Mutating a nanobody against a RelE/ParE family toxin

The target is a type II toxin-antitoxin system RelE/ParE family toxin from Xanthomonadaceae.

Target sequence: MAVEWSKQAADERERLFRELDAKNPQAADRQDDAIGTLAGSLDGVASYQRLPDGTHFVPVKGYPVVLLYDRDPATGNATVLDLAPTRSDWKSTA

Starting nanobody, numbered sequentially along the chain: QVQLQESGGGLVQAGGSLRLSCAASGTFGDVIYTGWYRQAPGKERELVASILISGGKRYADSVKGRFTISRDNAKNTVYLQMNSLKPEDTAVYYCAVTVVFENPENKPYTYWGQGTQVTVSS

Backbone model:
């Protein structure tokens, strides 16, 4: 199975890396490695949920990031559409 | 949990505009997805537009160029600007919000609003 990265997802991956790298380069490397490892193993990902529009999503285990992807049912190829950090401005109240 | 409040629906002449709002409140983690869906009588609920936390957007072919989804993170609110409205846009519009709670599994939950009626007269 081939894995493609949308421009949006690739740009977000770079942004997440740079943001964390400015604070903790070792953590940035580990997180980015985990992201890449998960993306490369999407065939082995079972039982993760879908968004209401059918988009697959899977947490990057151990890191505050979820990976969003589509899968072409005809070819089985996956496209990473986005990376979503689990800490966002929308969580403004405690 | 999450409570969603849609607003902005109503009756409008064909060619007119409406702006729908979906405001989220309650105790939750991060919002990773917000989508607007609609359901006309006798039809299945369909995606209209969605936006991911990073800003990635998706639109149904039937609304491209006429509808715009946007997000105001400070207000926990997602908007759907609907321009050049047509009678076939008549439906109940629902917002759906998917959140991830802070826990080791980061399991998502999707919450749905109660819906807001949009009626476009010819």
């Amino acid at each position: 199975m081939a894995v493609e990265w949308s421009k949006q997802a690739a740009d977000e991956r770079e942004r997440l890396f740079r943001e964390l790298d400015a604070k903790n380069p070792q953590a940035a490397d580990r997180q980015d490695d985990a992201i890449g490892t998960l993306a490369g193993s999407l065939d082995g990902v079972a039982s993760y949920q879908r968004l209401p529009d059918g988009t697959h999503f899977v947490p990057v285990k151990g890191y505050p990031v979820v990976l969003l992807y589509d899968r072409d049912p005809a070819t089985g190829n996956a496209t990473v559409l986005d990376l979503a950090p689990t800490r966002s401005d929308w969580k403004s109240t405690a | 949990q999450v409570q969603l409040q849609e607003s902005g629906g109503g009756l409008v002449q064909a060619g007119g505009s409406l702006r729908l709002s979906c405001a989220a409140s309650g105790t939750f983690g991060d919002v990773i997805y917000t989508g607007w869906y609609r359901q006309a009588p006798g039809k299945e609920r369909e995606l209209v537009a969605s936006i991911l936390i990073s800003g990635g957007k998706r639109y149904a072919d039937s609304v491209k160029g006429r509808f715009t989804i946007s997000r105001d993170n400070a207000k926990n609110t997602v908007y759907l600007q609907m321009n050049s409205l047509k009678p076939e846009d008549t439906a109940v519009y629902y917002c759906a919000v998917t959140v991830v709670f802070e826990n080791p599994e980061n399991k998502p939950y999707t919450y749905w609003g109660q819906g807001t009626q949009v009626t476009v007269s010819s």

All structures here are computed, and every effect on binding is an estimate that no experiment has tested.

The first candidate carries Y33R, S54T and G56S in the binder, and predicted binding worsens relative to the starting design, our current lead. In the lead, Y33 of CDR1 rests against target L51, P52 and D53, while S54 of CDR2 hydrogen-bonds to target Q8 and D82. The candidate has no reliable modeled placement, so we cannot see what replaces these contacts.

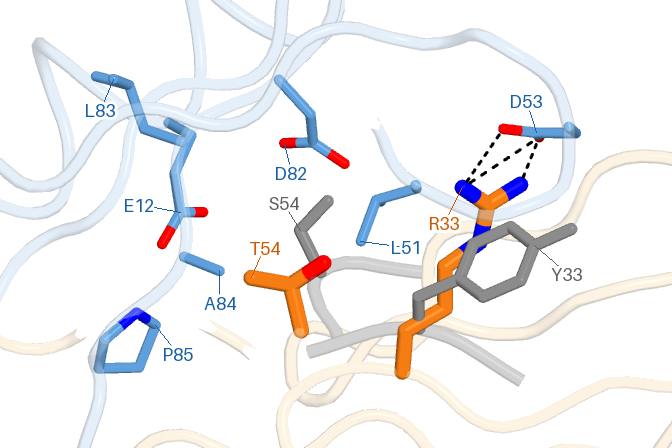
S54T and Y33R near target L51, D53 and D82, with old side chains gray, new ones orange and target residues blue. Each close-up shows one of several predicted models, with close polar atoms joined by dashes; some don't hold up in repeat predictions, and the text doesn't count them.

Next we assess Y33R, L52M and G56W; the predicted verdict is strongly detrimental. Again the binding geometry is uncertain. Binder L52 normally lies against target L68 and D82, and G56 just grazes target Q8 and D82. Tryptophan may be too large for a site built around glycine, although Y33R is common to both setbacks.

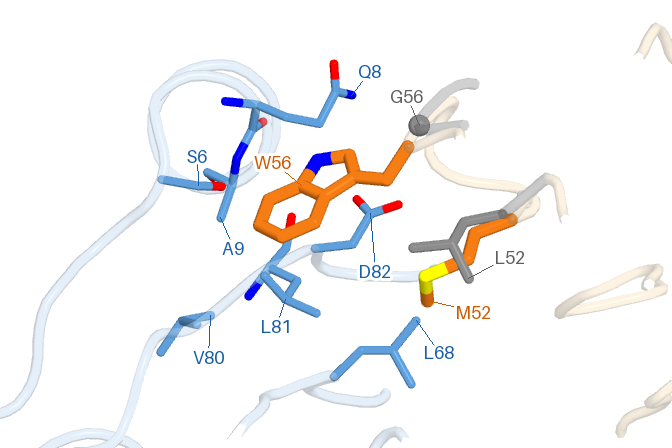
G56W and L52M laid onto the lead's pose, near target Q8, L68 and D82.

Consider F28H and V100L. Predicted affinity is neither raised nor lowered. Histidine gives up the contact that F28 of CDR1 makes with target W90. In CDR3, valine sits against target T86, whereas leucine only brushes F57, V66 and T86. The contact with W90 appears dispensable.

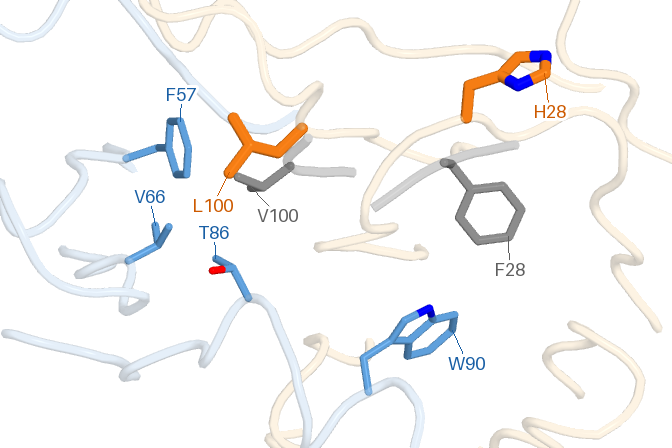
F28H and V100L with target F57, V66, T86 and W90.

The combination L52G, R58F and N106D is predicted to be highly unfavorable. R58 of CDR2 forms salt bridges with target D53 and D70 and a hydrogen bond with T55, none of which a phenylalanine side chain can supply. Glycine also removes the bulk of binder L52, while N106 has no stable contact to lose. Lost charge pairing is a plausible cause, but no dependable pose is available to check it.

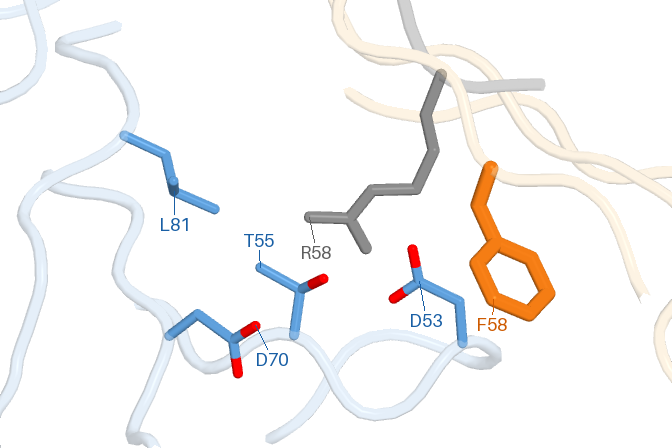
R58F beside target D53, T55 and D70.

With Y33P and S50T in place, the binder is predicted to match the current lead. Proline loses the tyrosine's contacts, while threonine in CDR2 hydrogen-bonds to target D53, which serine only skims. The binder also shifts, so gains and losses may cancel.

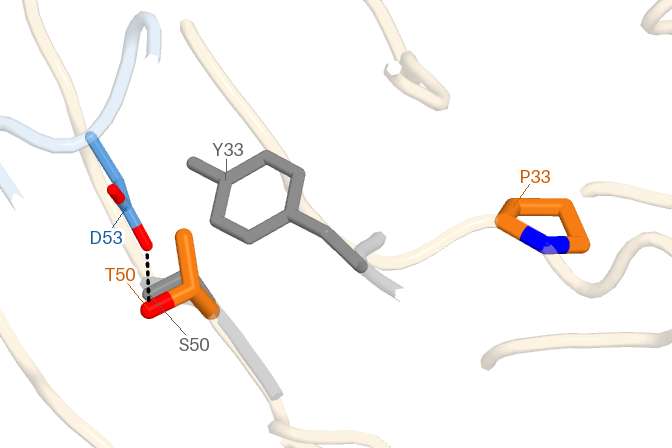
Y33P and S50T near target D53, with the old binder laid onto the new pose.

For F28Y, L52M and G56S, predicted affinity is similar to the lead's. Tyrosine keeps target W90 and reaches K91, methionine retains the leucine's partners, and serine adds a hydrogen bond to target D82. Since L52M and G56S are tolerated here, suspicion for the earlier setbacks moves toward Y33R, S54T and G56W.

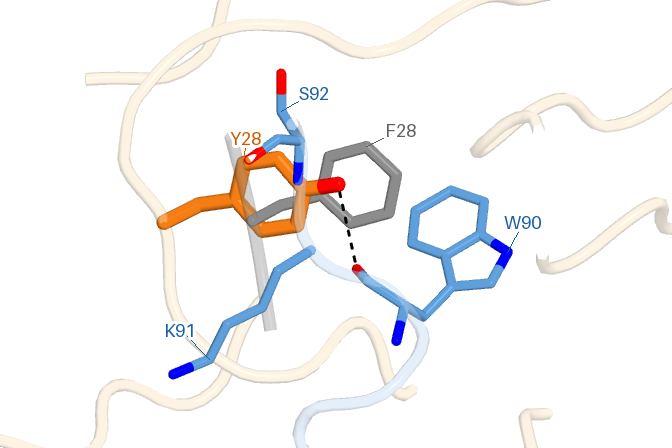
F28Y with target W90, K91 and S92.

Under G56A and T98S, predicted binding holds steady. Alanine, like glycine, hardly reaches target Q8. In CDR3, dropping the threonine's methyl group loosens contact with target L51, while binder S50 and R58 gain hydrogen bonds to target D53, perhaps compensating.

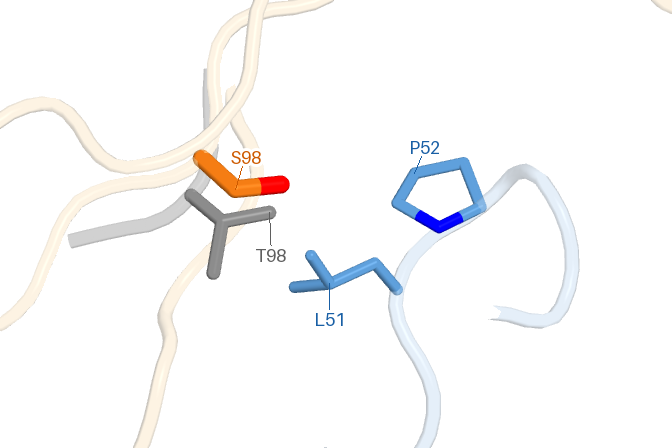
T98S beside target L51 and P52.

We assess D30S, V31G and S54D; the predicted verdict is detrimental. In the lead's CDR1, D30 hydrogen-bonds to the target loop at R87 and S88, and V31 meets target W90. The candidate cannot be placed with confidence. One possible explanation is repulsion, since aspartate at binder position 54 would face the target's acidic E12 and D82.

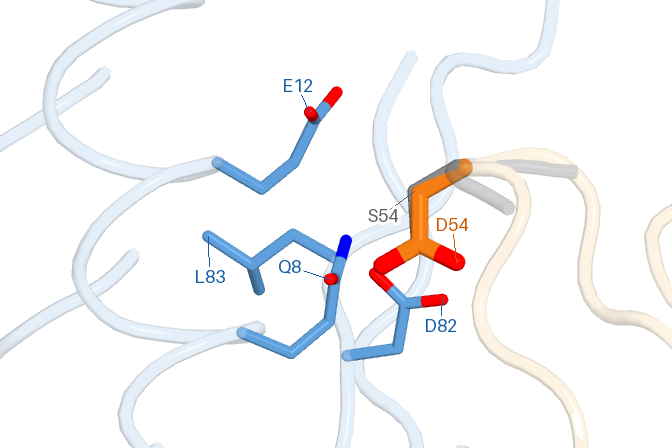
S54D laid onto the lead's pose, near target Q8, E12 and D82.

Consider D30S, I32L and Y33W. Predicted affinity is essentially unchanged. The binder shifts, and serine bonds to the backbone of target P85 instead of R87 and S88. Leucine makes only glancing contacts, where isoleucine rests on target F57, V66 and A84. Tryptophan keeps the tyrosine's partners and adds a hydrogen bond to target D53. D30S can thus be tolerated, which points toward V31G or S54D in the previous candidate.

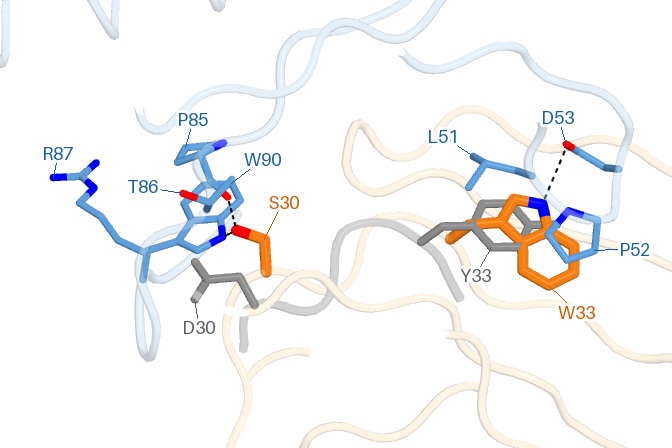
D30S and Y33W with target L51, P52, D53, P85 and R87.

The pair S54Q and N106F has no appreciable predicted effect. Glutamine lies against target E12 and D82, with backbone hydrogen bonds to Q8 and D82. Phenylalanine gives the previously idle CDR3 position 106 contacts with target P59 and T86. Added contact does not guarantee a better prediction.

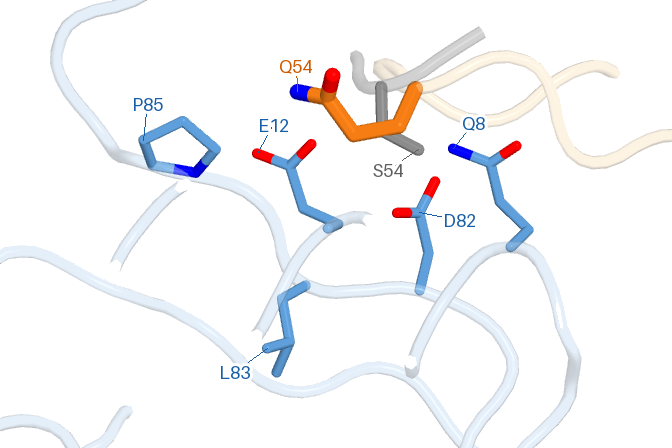
S54Q among target Q8, E12, D82 and L83.

With G29F and Y33L in place, the binder is predicted to outperform the current lead by a wide margin. In CDR1, phenylalanine reaches target W90, where glycine only grazes K91. Leucine keeps the tyrosine's contacts with target L51 and D53 but releases P52. Nearby, binder S50 gains a hydrogen bond to target D53, and binder L52 meets target L81. A compact hydrophobic residue at 33 may seat this face better, though we cannot separate its effect from G29F. Both mutations are carried forward in the new lead.

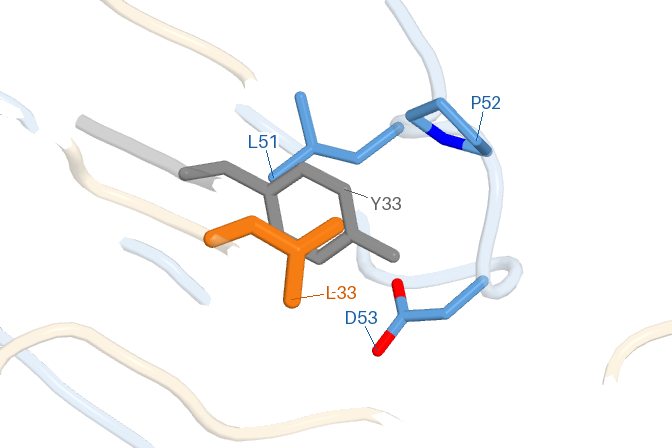
Y33L beside target L51, P52 and D53.

For D30N and S54N, predicted affinity is higher. Binder position 30 trades the salt bridge it now makes with target R87 for a hydrogen bond to the P85 backbone. N54 keeps the serine's bonds to target D82 and adds others to Q8 and the L83 backbone. A neutral amide can both donate and accept hydrogen bonds, which may suit this acidic site, although the longer glutamine brought no gain earlier. The pair joins the current lead.

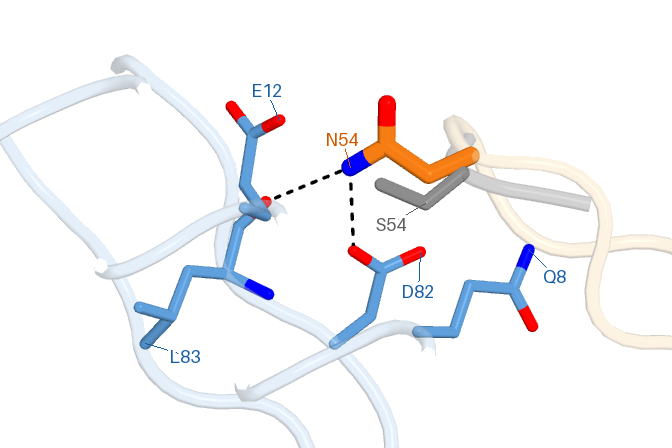
S54N with target Q8, E12, D82 and L83.

Under E102V and N106I, predicted binding worsens. Valine removes the salt bridge between E102 of CDR3 and target R87. Isoleucine finds no lasting partner, whereas N106 in this lead touches target T86. Either loss could contribute, and the lead stands.

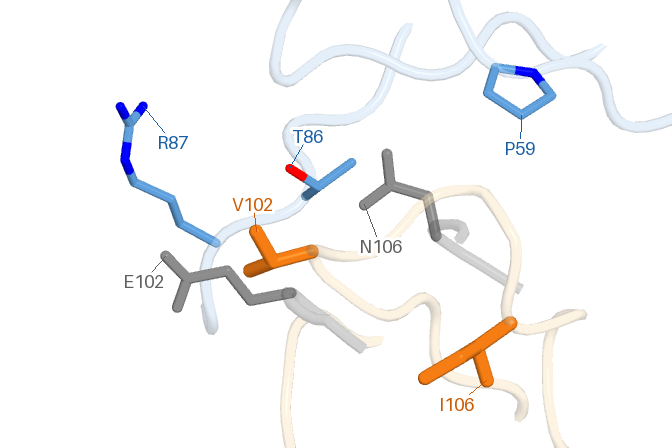
E102V and N106I near target P59, T86 and R87.

We assess V100I, F101I and N106I; the predicted verdict is beneficial. I100 keeps the valine's contacts with target F57 and T86 and extends to V66. I106 now lies against target F57, P59 and T86, while position 101 goes from marginal contact to none that persists. The likely gain is fuller burial of the hydrophobic patch around F57. Notice that N106I behaves differently with different neighbors. All three mutations enter the current lead.

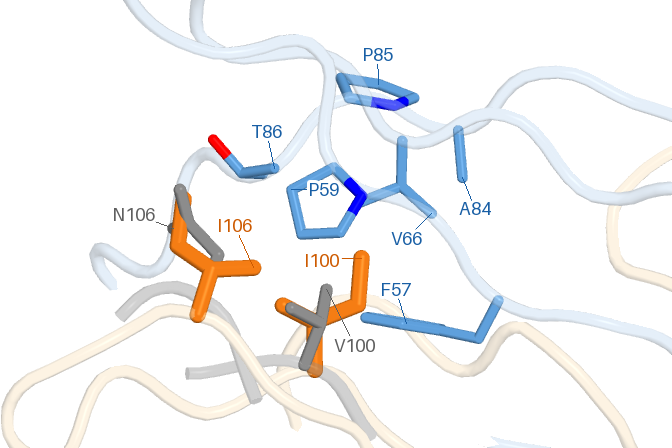
V100I and N106I by target F57, P59, V66 and T86.

Consider L33V, G55R and I100N. Predicted affinity is lowered. Valine retains target L51 and D53, and arginine in CDR2, like glycine, only skirts target D82. Asparagine loses target V66 and sets a polar amide against F57, which may be the main cost.

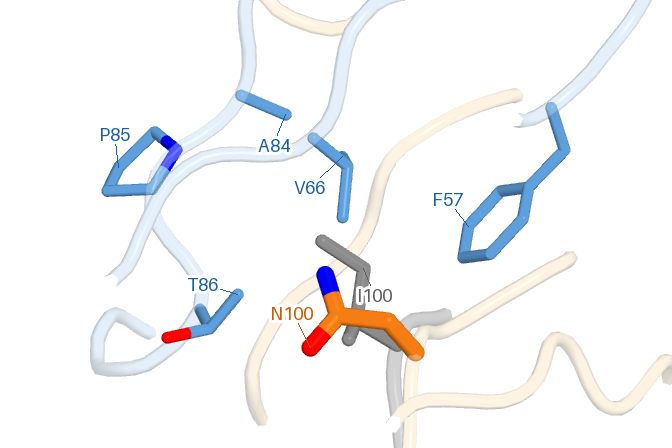
I100N near target F57, V66 and T86.

The pair I32F and I53R is predicted to be unfavorable. Phenylalanine keeps target L51 and L68 but exchanges F57 for A84. Arginine retains the isoleucine's contact with target A84 and adds a salt bridge to D82. However, the binder shifts, and its Y37 and S50 lose their hydrogen bonds to target D53. The larger side chains may disturb more than the salt bridge repays.

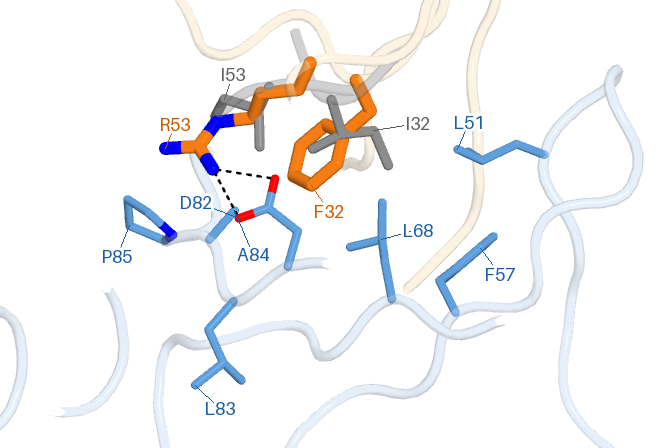
I32F and I53R among target L51, F57, L68, D82 and A84.

With N30Q, I32W and P108Y in place, the binder is predicted to fall far short of the current lead. Glutamine touches target P85 but loses the backbone hydrogen bond to R87 that N30 makes in this lead. In CDR3, tyrosine keeps the proline's contacts with target L51 and F57, swapping Q49 for a bond to the R50 backbone. Tryptophan spreads onto target V66 and A84, while binder I100 loses all its contacts, suggesting that the added bulk crowds it out.

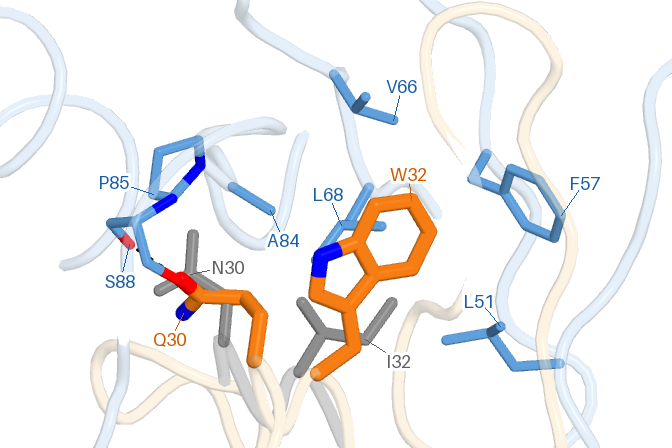
I32W and N30Q with target L51, F57, V66, A84 and P85.

For F28M, F29Y and I100Y, predicted affinity is lower. Binder positions 28 and 29 are marginal in this lead; methionine finds no stable partner, and Y29 meets target R87. Y100 hydrogen-bonds to the target backbone from P85 to R87 but leaves V66, and binder I53 loses target A84. The new bonds apparently fail to offset the lost hydrophobic fit.

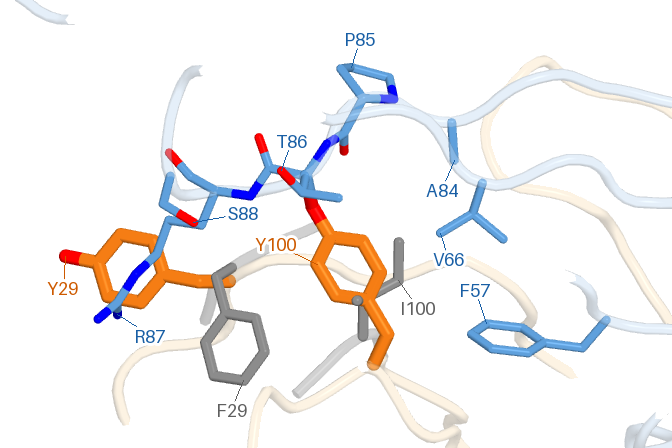
I100Y and F29Y near target F57, V66, P85, T86 and R87.

Under T27K, S50G and T98D, predicted binding worsens. Binder position 27 stays off the interface. Glycine removes the hydrogen bond from S50 to target D53, and aspartate presses a charge against target L51, which threonine only brushes here. Both changes could plausibly carry a cost.

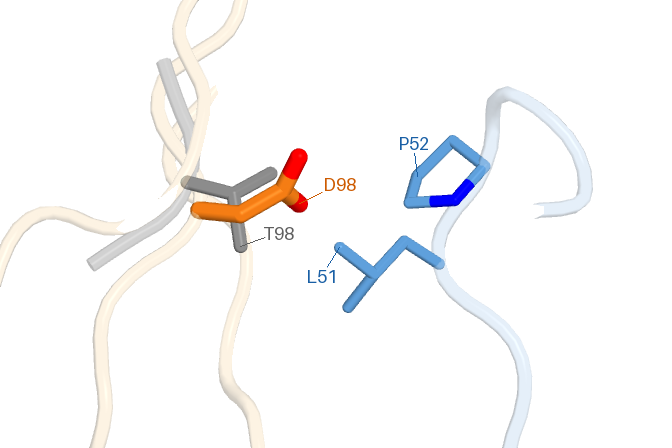
T98D beside target L51 and P52.

The best design overall carries G29F, D30N, Y33L, S54N, V100I, F101I and N106I. It is predicted to bind far better than the start, with a confidently modeled interface.

Final sequence: QVQLQESGGGLVQAGGSLRLSCAASGTFFNVILTGWYRQAPGKERELVASILINGGKRYADSVKGRFTISRDNAKNTVYLQMNSLKPEDTAVYYCAVTVIIENPEIKPYTYWGQGTQVTVSS

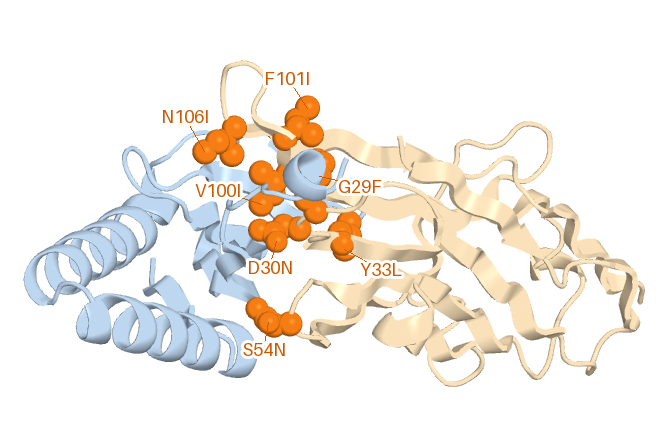
The final complex, with the target pale blue, the binder pale orange and side chains that differ from the start as orange spheres.

The predictions favor moderately sized hydrophobic side chains over the target's L51, F57, P59, V66 and L68, supplied by binder I32, L33, I100, I106 and P108. Binder L52 and I53 extend this cover to target L81 and A84, while framework Y37 and W112 rest on target P52. Around that core, the predictions favor arginine at binder position 58 for target D53 and D70, a small hydroxyl at 50 for D53, and asparagine at 54 for D82 and the L83 backbone. Binder N30 bonds to the target's R87 backbone, while close contact with W90 appears optional.

Because the mutations come in groups, the cautions are inferences. The predictions disfavor large aromatics at binder positions 32 and 56, arginine at 33, aspartate at 54 or 98, and asparagine or tyrosine at 100. They also disfavor giving up the polar contacts of S50 and R58, or winning a new hydrogen bond or salt bridge at the expense of the hydrophobic fit.